User: The target is the phosphonate-binding periplasmic protein from Synechococcales.

Target sequence: MPTQKLQLSLAARLLTGIVVATAVASCGSGPLGTESPVLHIGAIPDQNPEKLNRLYSSLSAELSDQLKVPVEYVPVSNYPAAVTAFRTGSLDLVWFGGLTGVQARLQTPGAKVLAQRDIDAKFTSVFIANGASGLRPFSTGDQLTNLKGRRLSFGSESSTSGRLMPQYFMSQNGVGTDELAGGAPGFSGSHDATIAVVQSGAYEVGALNEQVWKSNVEDGRADPNKVSVIWRTPPYVDYHWVARPDLDERFGNGFTNKVQTALLAITADTPRGETILELFGAAEFIPAQNSDYDKIEAVGRQLGKIR

Starting binder: MKPKDMTDEYFLAFIKAMVEYLNRSYPDKKLSDEDAEELFQAFRENGLDDFEEIFEYLQELYTQ

Predicted structure:
Amino acid sequence: MPTQKLQLSLAARLLTGIVVATAVASCGSGPLGTESPVLHIGAIPDQNPEKLNRLYSSLSAELSDQLKVPVEYVPVSNYPAAVTAFRTGSLDLVWFGGLTGVQARLQTPGAKVLAQRDIDAKFTSVFIANGASGLRPFSTGDQLTNLKGRRLSFGSESSTSGRLMPQYFMSQNGVGTDELAGGAPGFSGSHDATIAVVQSGAYEVGALNEQVWKSNVEDGRADPNKVSVIWRTPPYVDYHWVARPDLDERFGNGFTNKVQTALLAITADTPRGETILELFGAAEFIPAQNSDYDKIEAVGRQLGKIR
Amino acid sequence: MKPKDMTDEYFLAFIKAMVEYLNRSYPDKKLSDEDAEELFQAFRENGLDDFEEIFEYLQELYTQ
Repeated sequence: MPTQKLQLSLAARLLTGIVVATAVASCGSGPLGTESPVLHIGAIPDQNPEKLNRLYSSLSAELSDQLKVPVEYVPVSNYPAAVTAFRTGSLDLVWFGGLTGVQARLQTPGAKVLAQRDIDAKFTSVFIANGASGLRPFSTGDQLTNLKGRRLSFGSESSTSGRLMPQYFMSQNGVGTDELAGGAPGFSGSHDATIAVVQSGAYEVGALNEQVWKSNVEDGRADPNKVSVIWRTPPYVDYHWVARPDLDERFGNGFTNKVQTALLAITADTPRGETILELFGAAEFIPAQNSDYDKIEAVGRQLGKIR
Repeated sequence: MKPKDMTDEYFLAFIKAMVEYLNRSYPDKKLSDEDAEELFQAFRENGLDDFEEIFEYLQELYTQ
């Protein structure tokens, strides 16, 4: 009966069901106090929360130094919450996947893509399989029919690399999600979680961000003797920084360009820059623009994730 | 496979895998196998069939 507090907590949370991004208002601090505006940054919560906190703490410090304004990371609990927080103005600059970034821009006219990673221009997903499944690696998309009847997990329902693009390539090769075991996929919520549910055997197959898969193998959180890559997608455009349209009004003329410049200036030549890029799994940030994500918008509409 | 279509064995295994993952992700908060079993029972009793709601609830247990 130690569970009664846990069950009461569950019931209370099911009734509220809301995770609110918390914006911390700065209070005046001097005798003549004028508060500086705060740049609130966020990200889709696509990986291990402890890693994301380390990354965005380091990035907030870097951007604050470069931009000369306070920068605060405001975590959110899921992918849709990042989109909502961007639309309502609770987050000013957000690291989105392809789909969520398109959704955010469609909901916030004038929002601007600033940058992507070097790897995002030709990003890939991997399909992974538990060794007990008997699934073996294959090289052509027409062999995705090997997934029929299997228990498959995606990450977040709003993920690009962990749902949208893997599902798109399955569809292009004659595999509907209604042909999976139970007539539907599972969803683990994040890329790291997909590895966990496949490695445990709860699911036979998962699809996720290839960069996250490689990072988890290097860190020893994924055991390649228990879970193997069985297929890699063709490349597509994925993650990017999106800025709100009102930054220049709020922070001063040219501020949006300064944000872009600060992101592009992050290099491995400093210890903090090296840490940021390592945690992003990238060599650099590169410029990007809204139209770079038109294909993702098209796939999102085709699969019913947009509109 | 949606939660309602999973056998109890598979759904419990999913919940246990998620708890184990979150225990490693939040070193200051640990849920036991007994807690995972209670979560499984509570999710069944409340008829949760939405993975995003399940994920959000589990994550919130660790971030409070």

All structures and binding effects here come from computation rather than experiment.

With this binder as the template, what does K to V at position 2 do?

Advisor: Predicted affinity is lower. The binder's K2 lies in a loop, grazing target P185, and the mutant cannot be placed reliably. So faint a contact doesn't explain the loss.

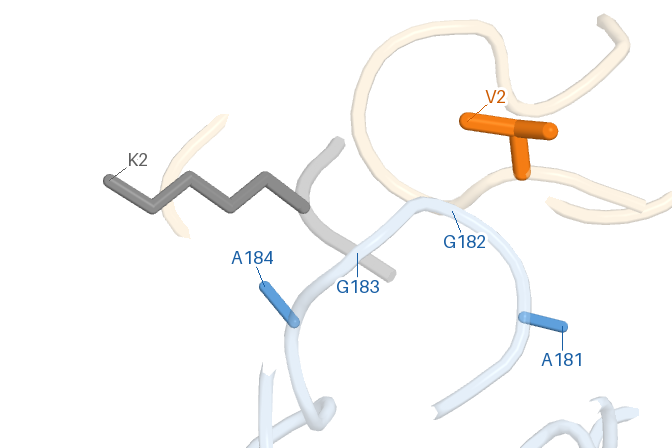
K to V at position 2, overlaid on the template's pose near target A181 and A184, with the old side chain gray, the new orange and the target blue. These views use one predicted model apiece and draw its polar contacts as dashes; the text follows the consensus of the predictions, so the two can differ.

User: What about S to T at position 25, F to E at 55 and Y to Q at 57?

Advisor: The combination is computed to be strongly unfavorable, with no dependable pose. In the template, S25 hydrogen-bonds to target N48, F55 skims S77 and S188, and Y57 rests against S9, L10 and R13. Losing aromatic packing may contribute.

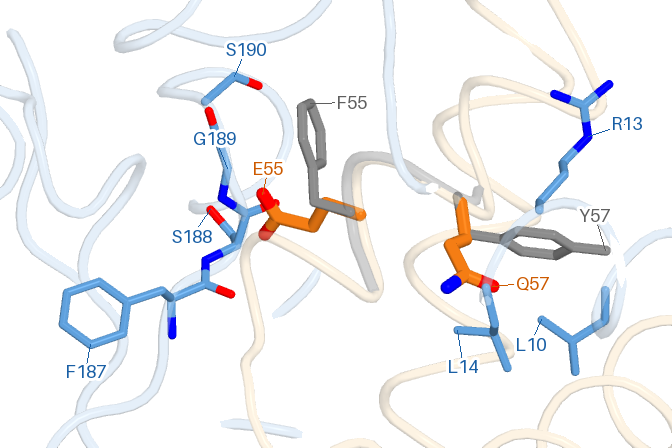
Y to Q at position 57 and F to E at 55, on the template's pose near target L10, R13 and S188.

User: And E to K at position 38?

Advisor: This lowers predicted affinity and leaves the pose uncertain. E38, in the binder's second helix, hydrogen-bonds to target T3. Lysine cannot accept a hydrogen bond, which may be why.

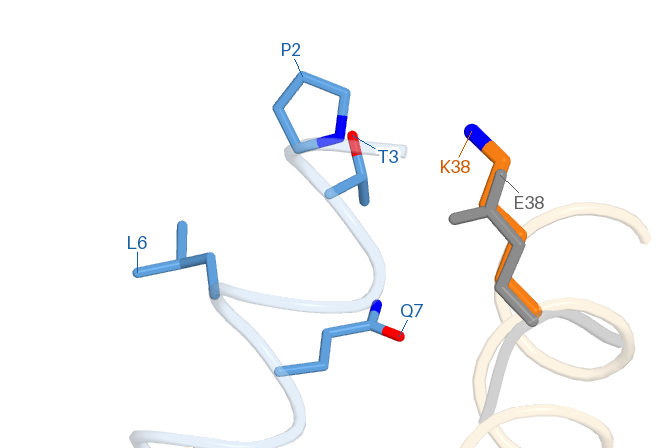
E to K at position 38, near target T3.

User: M to V at position 6, with L to V at 61?

Advisor: Predicted affinity is much lower, and no clear pose emerges. Binder M6 leans on target Y203, and binder L61 on target L6. The shorter valines may not reach these partners.

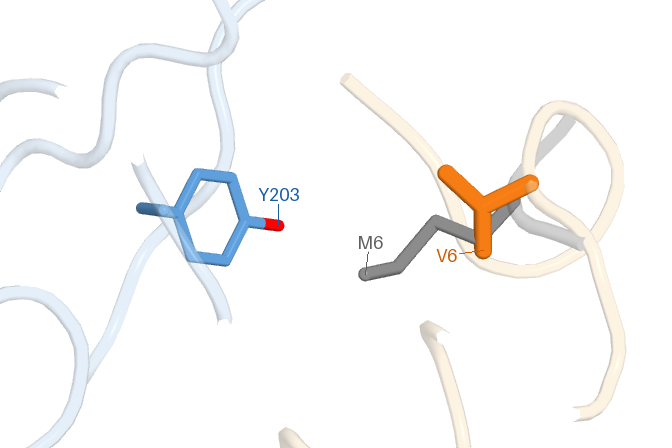
M to V at position 6, on the template's pose beside target Y203.

User: How about M to D at position 1, Y to M at 57 and Q to L at 59?

Advisor: These are computed to be very unfavorable together, and placement is unreliable. Binder M1 nestles against target R151, A181 and G182, while its backbone hydrogen-bonds to A184, P185 and Y203. Aspartate may fit poorly there, but the binder also loses its Y57 ring and Q59, which brushes target P49.

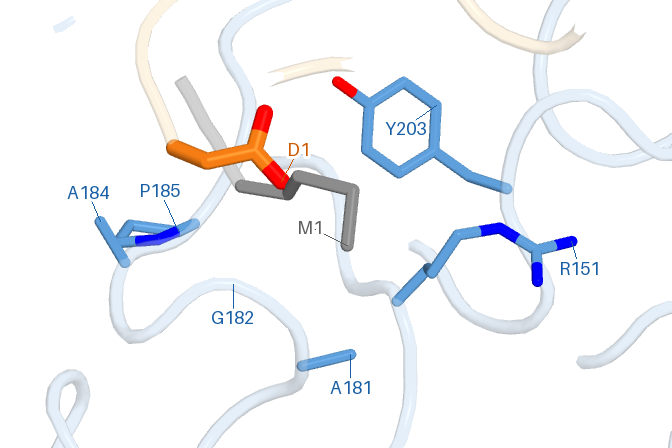
M to D at position 1, near target R151, A181 and Y203.

User: D to S at position 5?

Advisor: Predicted affinity is far lower, with no settled pose. The binder's loop residue D5 only grazes target G182, so its contacts leave the drop unexplained.

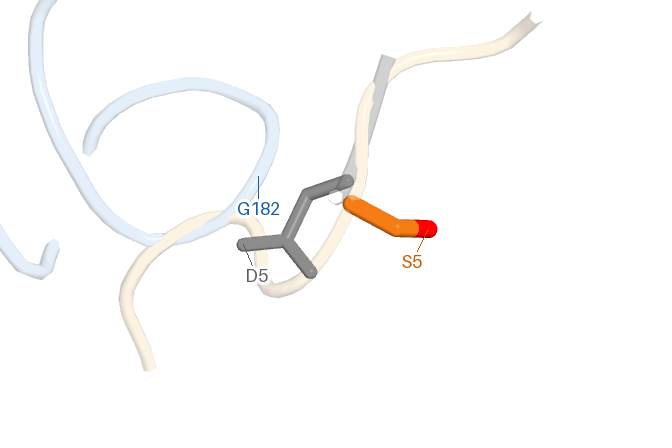
D to S at position 5, on the template's pose near target G182.

User: What of M to L at position 6, Y to F at 57 and E to K at 60?

Advisor: This set is computed to be highly unfavorable, leaving the pose unresolved. In the template, M6 touches target Y203, Y57 hydrogen-bonds to the L10 backbone, and E60 forms a salt bridge with R13. Lysine could repel that arginine, though its effect isn't isolated.

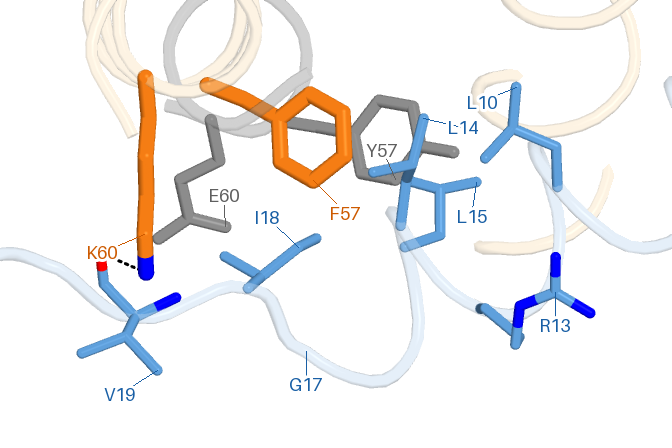
Y to F at position 57 and E to K at 60, near target L10 and R13.

User: F to D at position 43?

Advisor: The mutant has much lower predicted affinity and no trustworthy pose. F43, in the binder's second helix, sits against target L10, a hydrophobic partner that probably suits a carboxylate poorly.

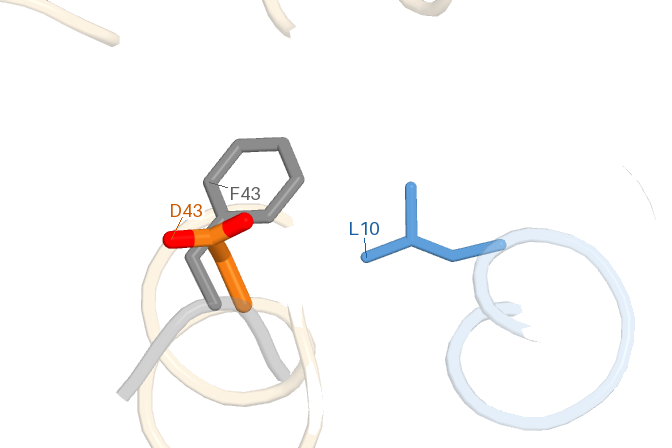
F to D at position 43, beside target L10.

User: A to M at position 42, plus E to T at 52?

Advisor: The pair is computed to be strongly unfavorable. Binder A42 lightly touches target L10, and binder E52 skirts target N78, P80 and E157. Without a reliable mutant pose, the cause is unclear.

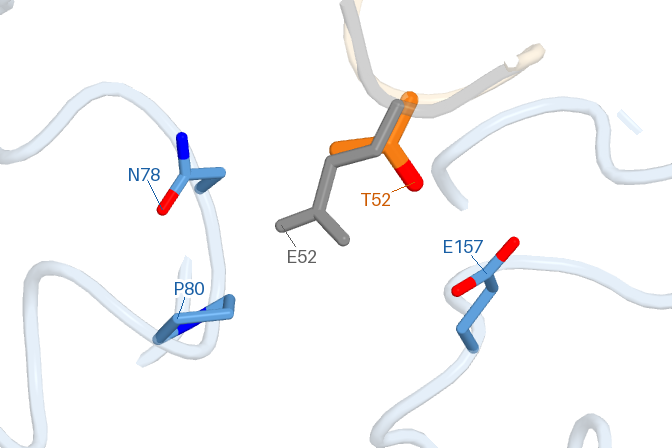
E to T at position 52, on the template's pose near target N78, P80 and E157.

User: E to K at position 45?

Advisor: Predicted affinity is higher, and this mutant becomes the template. Both side chains, on the binder's second helix, merely brush target Q7, so the contacts don't account for the gain.

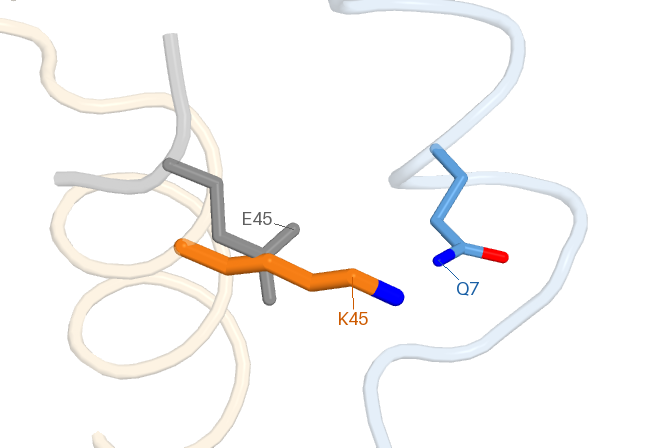
E to K at position 45, near target Q7.

User: S to G at position 25?

Advisor: Predicted affinity falls far below the new template's, and the pose is uncertain. Glycine lacks the hydroxyl available to bond with target N48, and it may also loosen the binder's first helix.

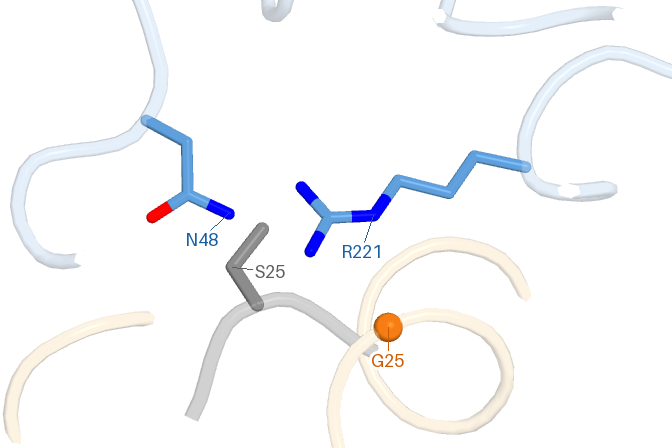
S to G at position 25, near target N48 and R221.

User: F to Q at position 51?

Advisor: The mutation is computed to be strongly favorable and joins the template. Q51, in the binder's third helix, keeps phenylalanine's packing against target G186 and F187 while adding hydrogen bonds to Y203 and the F187 backbone. Its amide seems to satisfy polar groups that the ring cannot. Binder E52 and E56 also gain contact with target S156 and N78, respectively.

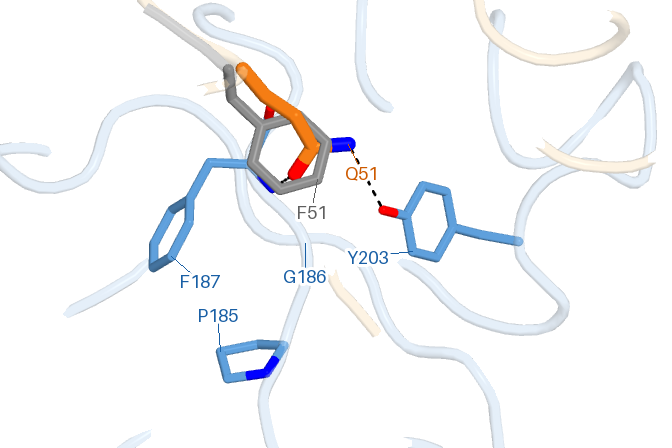
F to Q at position 51, near target G186, F187 and Y203.

User: How do M to Y at position 1, M to T at 18 and Q to E at 64 fare?

Advisor: Predicted affinity is much lower, with no convincing pose. Tyrosine may crowd binder M1's site by target R151 and A181, and threonine may lose binder M18's hold on target A193 and V197. Binder Q64 hardly reaches target R13.

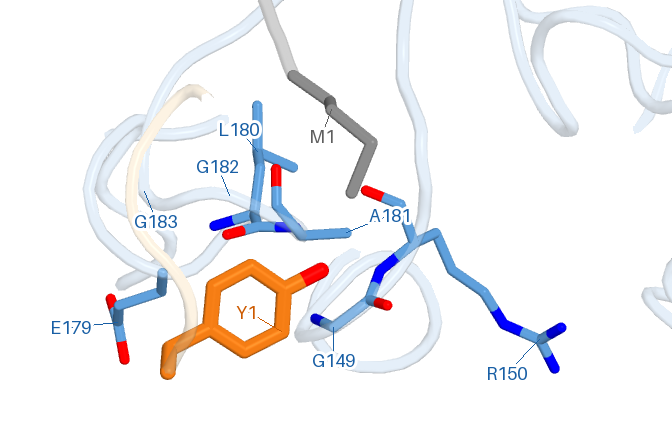
M to Y at position 1, on the template's pose near target A181 and G182.

User: And Y to F at position 57 alone?

Advisor: It is computed to be very unfavorable. The ring still meets target L10 and R13 but leaves L6, which binder D35 now touches, and binder E60 loses its salt bridge to target R13. The hydroxyl may help position this part of the third helix.

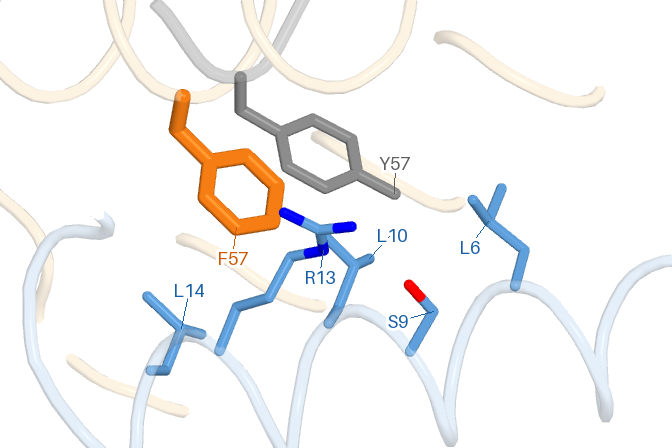
Y to F at position 57, near target L6, L10 and R13.

User: Y to Q at position 10, with L to Q at 48?

Advisor: Together they give higher predicted affinity, and both are carried forward. Binder Y10's hydrogen bond and packing with target R151 dwindle to a light touch. In a binder loop, position 48 trades packing against target L14 for a glancing contact with R13. Binder E52 gains target F187, but other packing is lost, so the contacts don't readily explain the improvement.

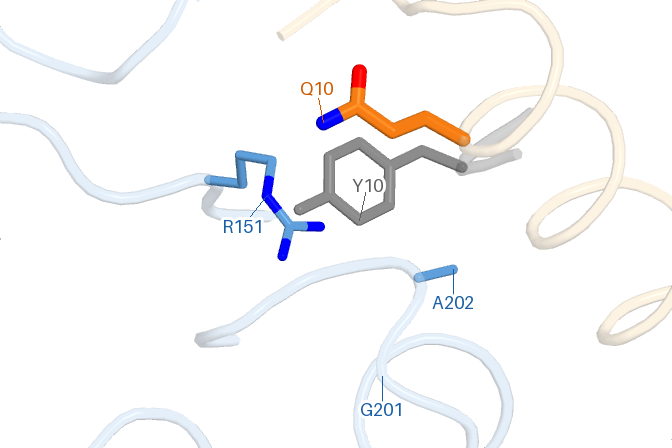
Y to Q at position 10, near target R151 and A202.

User: What about M to F at position 1, D to H at 35 and Q to W at 51?

Advisor: Predicted affinity is far lower. Binder F1 keeps target R151 and Y203 but lacks methionine's backbone bonds to A181 and A184. Binder W51 still bonds to target Y203 but not to the F187 backbone, and binder H35 loses a faint contact with target T3. The pose shifts, perhaps to accommodate the bulkier rings.

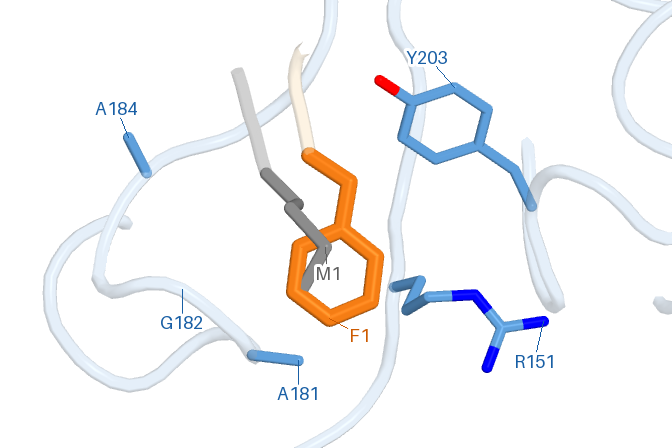
M to F at position 1, near target R151, A181, A184 and Y203.

User: K to R at position 2, M to L at 18 and F to L at 55?

Advisor: The set is computed to be favorable and is kept. Binder R2 settles against target A184, which lysine only grazes. Binder position 18 moves from target A193 to V197, while binder L55 fits against target G189 and A193, replacing phenylalanine's marginal contacts. The leucines may suit this nonpolar patch better, but the pose shifts and no single mutation can be credited.

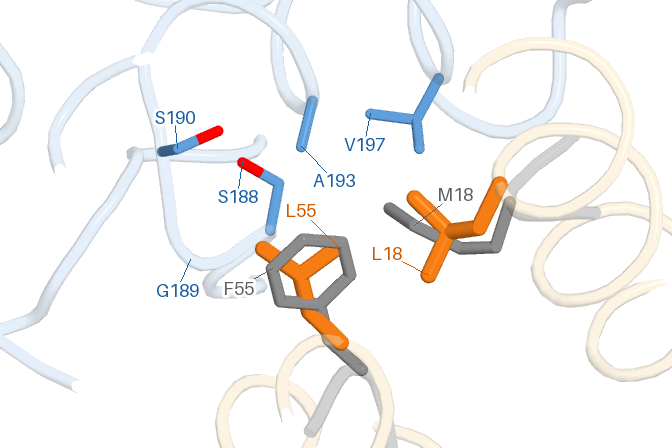
F to L at position 55 and M to L at 18, near target G189, A193 and V197.

User: Which design is best overall, and what does this target want?

Advisor: That last mutant is best, with much higher predicted affinity than the start: MRPKDMTDEQFLAFIKALVEYLNRSYPDKKLSDEDAEELFQAFRKNGQDDQEEILEYLQELYTQ

It carries R2, Q10, L18, K45, Q48, Q51 and L55.

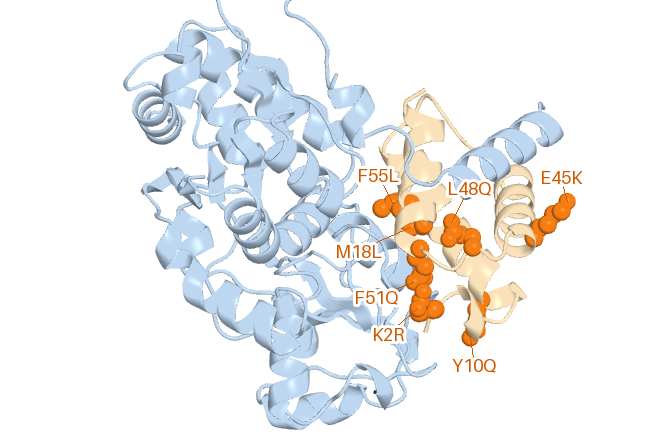
The final complex, with the target pale blue, the binder pale orange and side chains that differ from the start as orange spheres.

The predictions favor a binder with M1 pairing its backbone with target A181 and A184, and an amide at position 51 bonding to target Y203 and the F187 backbone. They also favor hydrophobic coverage of two patches: binder M6, F14, A17, L18, Y21 and L55 around target A193, V197 and Y203, and binder L39, F43, Y57 and L61 along target L6, L10 and L14. Among the polar contacts, binder E52, E56 and E60 engage target S156, N78 and R13, respectively.

Single mutations argue for keeping the binder's Y57 hydroxyl and avoiding valine at 2, serine at 5, glycine at 25, lysine at 38 and aspartate at 43. Replacing binder M1 also looks risky in the predictions, though that evidence comes only from combined mutations.